Client: The target is a transcriptional repressor from Methanomassiliicoccus.

Target sequence: MAVNIKRWTRQLKTIIDIVYLSNVHLTADEIYLEARKVLPNISLGTVYRNLNKLKAQGMISEVPKGQLSTYAKHPDTNAHFECIECHRLYCVPYDMSLYDLSKKSGFQVHRCSLTMSGICKECEENSAEH

Starting minibinder: DEDEIYDLLMELFELGKKGKAEEFYELRKEFLKLVERDLKDEEQRKIPMSLAKAAYYFLQIALRRQRRRRRRRRSQ

Folding the sequences together gives this model.
Amino acid sequence: MAVNIKRWTRQLKTIIDIVYLSNVHLTADEIYLEARKVLPNISLGTVYRNLNKLKAQGMISEVPKGQLSTYAKHPDTNAHFECIECHRLYCVPYDMSLYDLSKKSGFQVHRCSLTMSGICKECEENSAEH
Amino acid sequence: DEDEIYDLLMELFELGKKGKAEEFYELRKEFLKLVERDLKDEEQRKIPMSLAKAAYYFLQIALRRQRRRRRRRRSQ
């Protein structure tokens, strides 16, 4: 068990707020820039330490995007949507458990992930004339 | 108190990971009382409620693991 993970801090709250209010995955640098708006003296090192604590607790998830790590709220689903135009990665609500999937499929389902790709609403609106 | 609510959330995650269902449900009831009492704004409630849902997800994983072990022991 991680030492000192049991105490909720203002820094942890600030970072979780940024991640959980976002509908897209964020890099540590993006989280850092937003965090400085609330905590002007926070360092990037502190941001990384708190991201690691939140990930270890399970409150956020880390998803690779190329050579960078991105962070998002812990999914209440295992579903993601990637836009092929802007390349943003969205968390998608998906409400079926592995238990339900095992019952309906007749298989012992040990892992399930859903990855979708297409054109997001913003990109679709920009190309609606075409 | 908001700090108290988030401290309860930290404990909910621990109970969920350990698969301690009865303790989890009892603590969740207390968490919900504090949210209703101390967070009057619907926007303030969104993040704590999302975190509680994530903690419940960890509980479901742990309980599923317990059921799988029981099934394997009964299977030939």

Consultant: Every structure and every rise or fall in binding here is a computed prediction, unconfirmed by measurement.

Client: What does the binder swap A54T do?

Consultant: It is predicted to be harmless, and the starting design remains the incumbent. Threonine rests against target H74 just as alanine does, without adding a hydrogen bond.

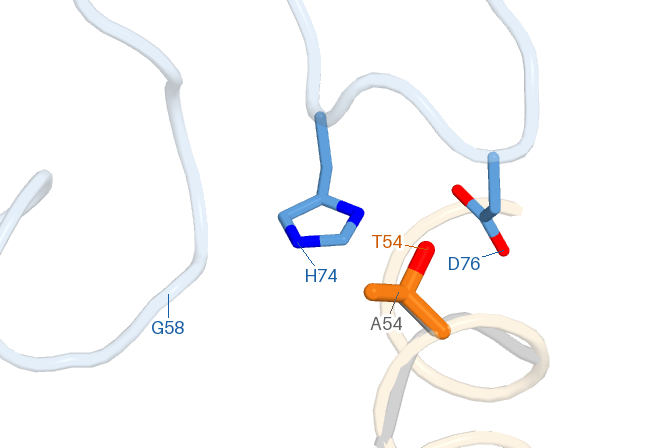
A54T, with the old binder overlaid on the new pose, shows the old side chain in gray, the new in orange, and target G58, H74 and D76 in blue. Only one of the repeated predictions is pictured each time, with dashes for its possible hydrogen bonds; the discussion ignores those that don't recur across predictions.

Client: And E2D/Y6H/K53E?

Consultant: This variant ranks worse. In the incumbent, binder E2 forms a salt bridge with target K13, and binder Y6 lies against target W8. Shrinking them may weaken both contacts, but the variant cannot be placed reliably.

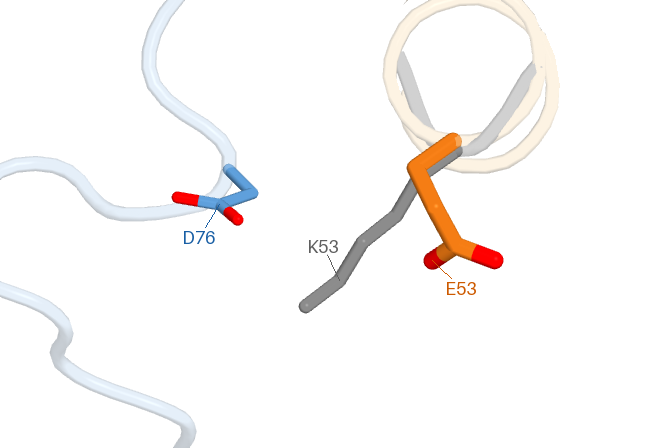
K53E near target D76, with the variant overlaid on the earlier pose.

Client: How about M10T/S50M?

Consultant: Computed binding goes up, making this the incumbent. Binder T10 hydrogen-bonds to target W8, replacing methionine's packing against target W8 and M59. The longer binder M50 keeps target Y20 and also reaches target K73. The binder shifts, and its D3 pairs with target K13. Either swap could be responsible.

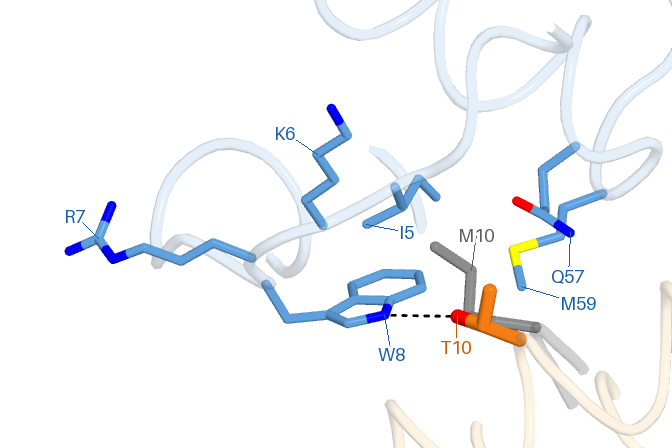
M10T beside target W8, Q57 and M59.

Client: What happens with L9I/E43Q/A54T?

Consultant: It ranks better, and all three swaps carry forward. Binder T54 now hydrogen-bonds to the backbone of target H74 and touches target P75. Binder position 9 still only grazes target M59, and 43 has no lasting contact. The new bond is a plausible cause, though A54T alone was neutral earlier.

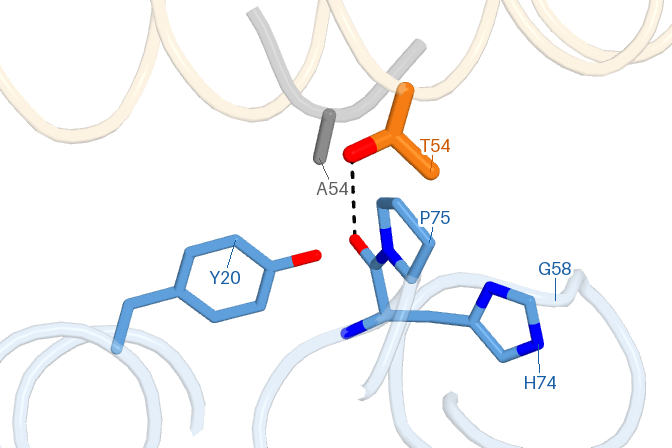
A54T among target Y20, G58, H74 and P75.

Client: And I9M/K17L?

Consultant: Computed binding goes down sharply. Binder M9 reaches target W8, but leucine cannot reproduce lysine's hydrogen bond to the backbone of target Q57. The binder moves, and its E14 also lets go of that glutamine.

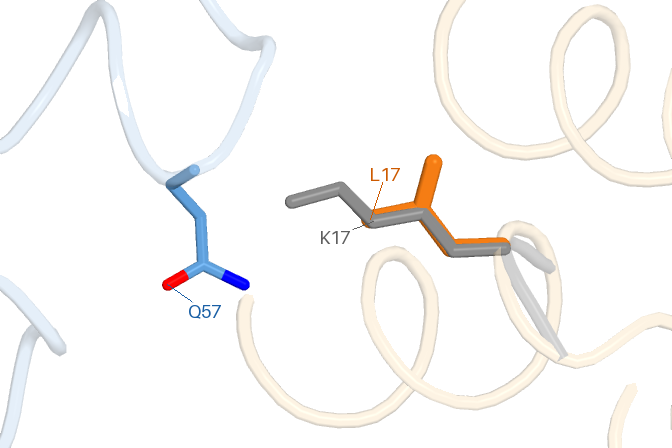
K17L beside target Q57, with the old binder overlaid on the new pose.

Client: What about F13S/K17S/I47R?

Consultant: It is predicted to be very harmful, and no trustworthy pose emerges. The incumbent's F13 covers target Q57 and M59, while its I47 meets target D17, Y20 and L21. Making both polar probably sacrifices that packing.

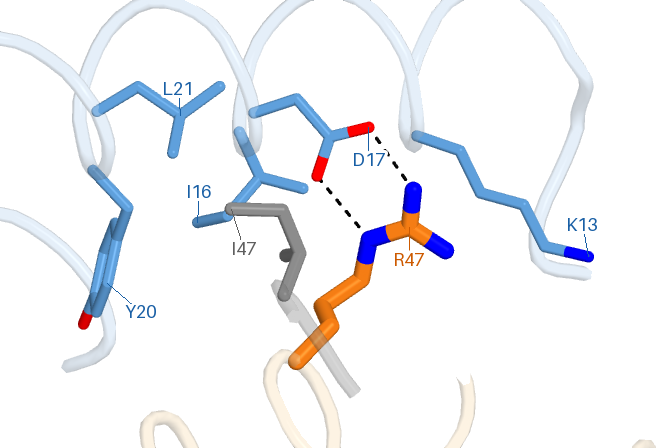
I47R among target D17, Y20 and L21.

Client: How does K17P/R64Y fare?

Consultant: It ranks about level, so the incumbent stays. Proline loses the bond to target Q57, and binder position 64 makes no stable contact either way. The pose shifts and other hydrogen bonds disappear, so the contacts don't explain this tolerance.

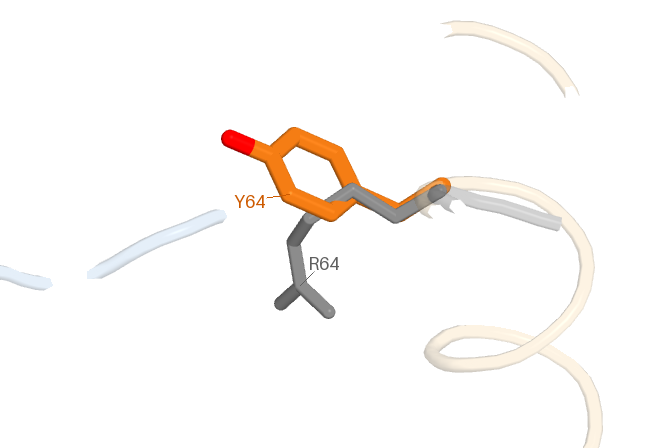
R64Y, with the old binder overlaid on the new pose and no target residue nearby.

Client: And F13I/K17N?

Consultant: This variant is predicted to bind far more weakly. Its placement is uncertain, but both swaps shorten side chains that meet target Q57. Since binder K17 can sometimes be spared, losing the aromatic ring is the likelier problem.

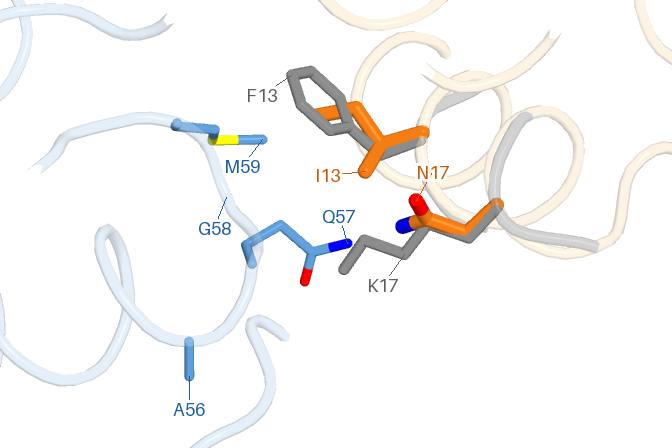
F13I/K17N near target Q57, G58 and M59, with the variant overlaid on the earlier pose.

Client: What does E2A/L51V do?

Consultant: It ranks far worse. Binder E2 only brushes target K13 in this incumbent. Valine retains leucine's neighbours, target I16, Y20 and M59, but may fill that hydrophobic patch less snugly. Binder T54 also loses its bond to target H74.

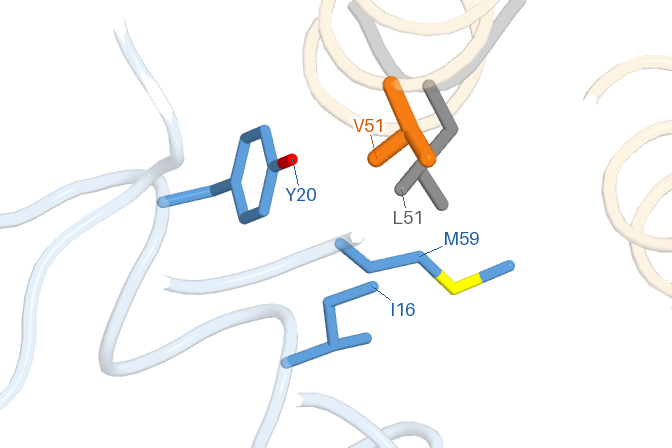
L51V against target I16, Y20 and M59.

Client: And F58H?

Consultant: That swap is predicted to bind more tightly and joins the incumbent. Histidine keeps a ring against target G58 and adds a hydrogen bond to its backbone, which phenylalanine's side chain cannot offer. Binder T54 also gains a bond to target Y20, while leaving target P75.

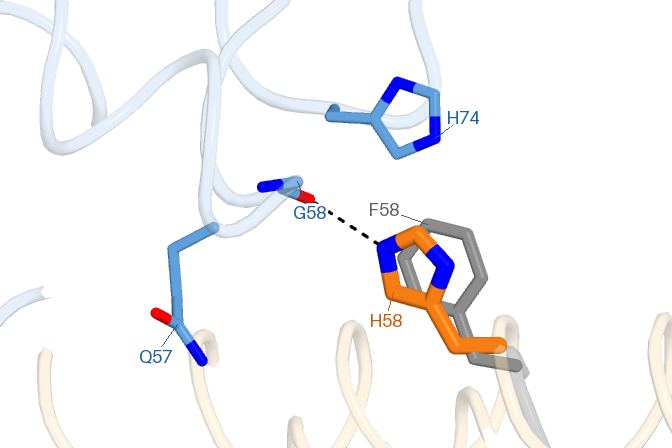
F58H beside target Q57, G58 and H74.

Client: How about F13L/K17G/L51F?

Consultant: Computed binding goes down steeply, with no dependable pose to inspect. Binder F13 and L51 both meet target M59 in the incumbent. Shrinking one and enlarging the other may spoil the fit, and glycine may loosen the binder's helix.

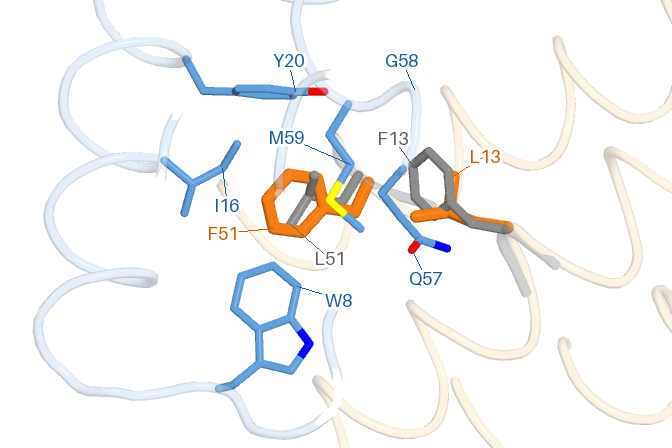
F13L/L51F near target I16, Y20 and M59, with the variant overlaid on the earlier pose.

Client: What about T10L/K17F/T54Y?

Consultant: Together they are predicted to be strongly harmful. All three new side chains find packing, but the old hydrogen bonds to target W8, Q57, Y20 and H74 vanish. Bulk seems a poor substitute for those polar contacts.

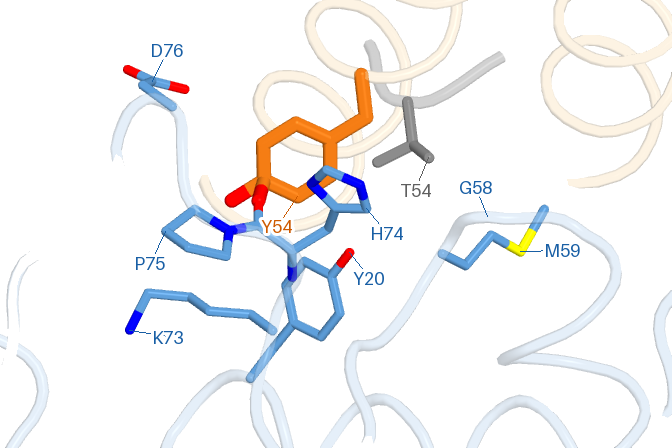
T54Y among target Y20, H74 and P75.

Client: And I47L/Y57W/H58T?

Consultant: The variant ranks much worse. In a shifted pose, binder L47 leaves target L21 for I16 and Y20, and binder W57 leaves target H74 and P75 for D76. Binder T58, probably too short, loses target G58 entirely. No single swap can be blamed.

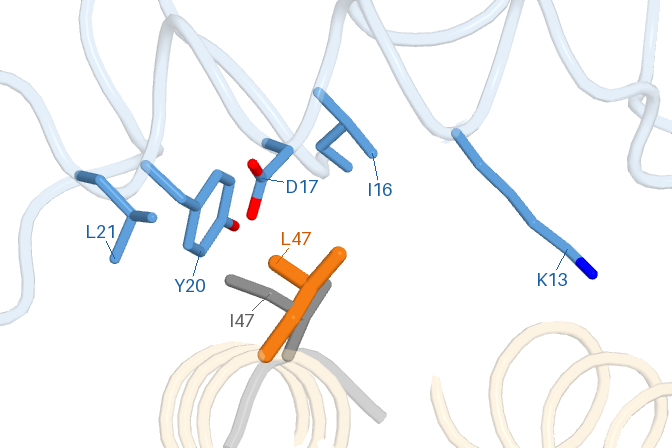
I47L among target I16, D17, Y20 and L21.

Client: What happens with Y6E/L51Y/H58L?

Consultant: Much weaker binding is predicted. Binder E6 gains a salt bridge to target K13 as binder D3 loses one, and binder Y51 bonds to target D17. However, the hydrogen bonds from binder positions 6 and 58 to target W8 and G58 disappear. The larger tyrosine may contribute to the accompanying shift in pose.

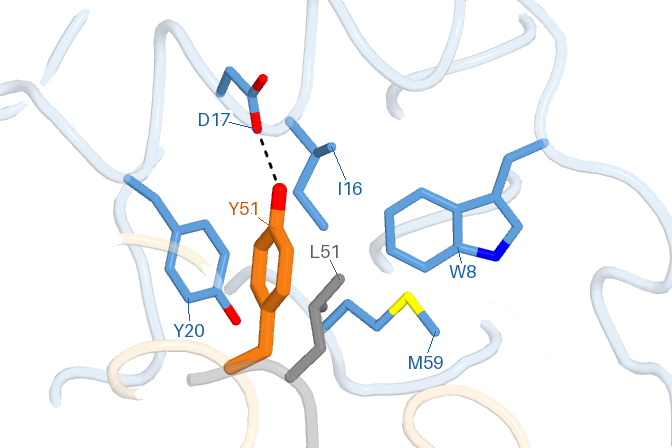
L51Y among target W8, I16, D17 and Y20.

Client: And T10Y/K17I?

Consultant: Computed binding goes down. Binder Y10 leans on target Q57 instead of bonding to target W8, and isoleucine gives up lysine's bond to the target backbone. The binder shifts, drawing its L51 away from target I16.

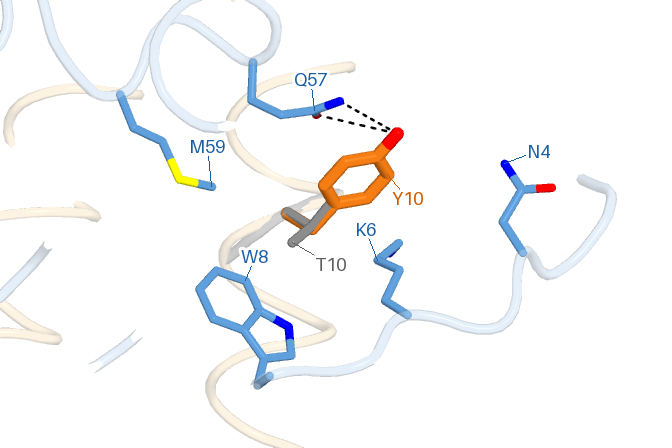
T10Y near target W8, Q57 and M59, with the old binder overlaid on the new pose.

Client: How does E2R/F13M/K46Q fare?

Consultant: It ranks far worse. Reversing the charge at binder position 2 removes a salt bridge to target K13 and may repel that lysine. Binder M13 and Q46 keep their predecessors' partners, though methionine may fit less well than a flat ring.

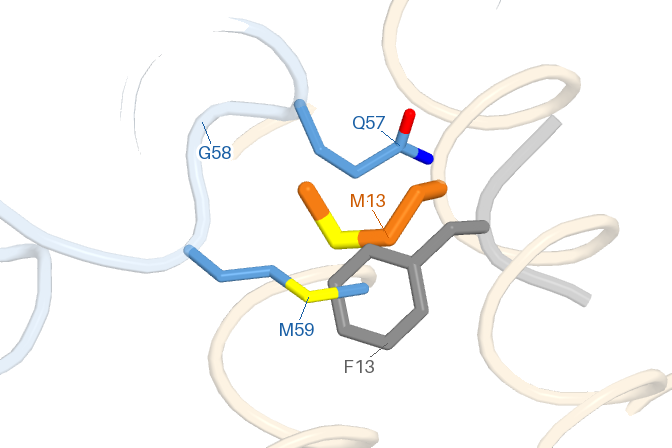
F13M against target Q57, G58 and M59.

Client: What about Y6E/F13I/M50L?

Consultant: It is predicted to be very harmful. Binder E6 again takes over binder D3's salt bridge to target K13, while losing the hydrogen bond to target W8. Binder I13 loses target Q57 and G58, and binder L50 loses target K73, suggesting that reduced coverage matters.

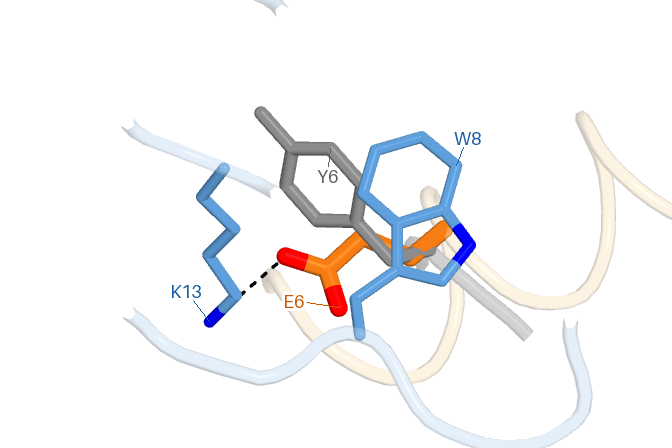
Y6E beside target W8 and K13.

Client: Which design comes out best overall?

Consultant: The incumbent carrying L9I/M10T/E43Q/S50M/A54T/F58H. It is predicted to bind far more tightly than the start, with a confidently modelled interface.

Final sequence: DEDEIYDLITELFELGKKGKAEEFYELRKEFLKLVERDLKDEQQRKIPMMLAKTAYYHLQIALRRQRRRRRRRRSQ

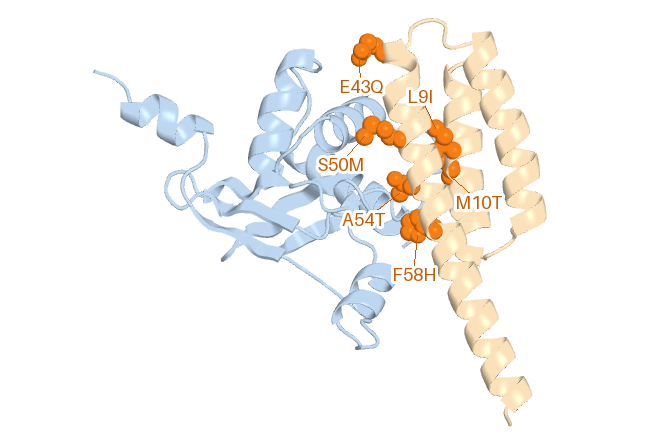
The final complex, with the target pale blue, the binder pale orange and side chains that differ from the start as orange spheres.

Client: So what does this target want from a binder?

Consultant: The predictions favor fitted hydrophobic contacts bordered by hydrogen bonds, supplied by the binder's first and third helices. For packing, they favor an aromatic binder F13 over target Q57, G58 and M59, and binder L51 against target I16, Y20 and M59. Alongside, binder I47 meets target L21, the long binder M50 spans target Y20 and K73, and binder Y6 and Y57 cover target W8 and H74 respectively.

For polar contacts, they favor small hydroxyl-bearing residues at binder 10 and 54, bonding to target W8, Y20 and H74, and acids at binder 2 and 3 facing target K13. Binder E14 and K17 hold target Q57, although one variant loses both bonds at no apparent cost. Binder H58, bonding to the backbone of target G58, is the only gain isolated by a single swap.

The predictions disfavor replacing binder F13, resizing binder L51, putting a positive charge near target K13, or trading the threonines' hydrogen bonds for bulk. Those warnings come from combined swaps, so each remains an inference.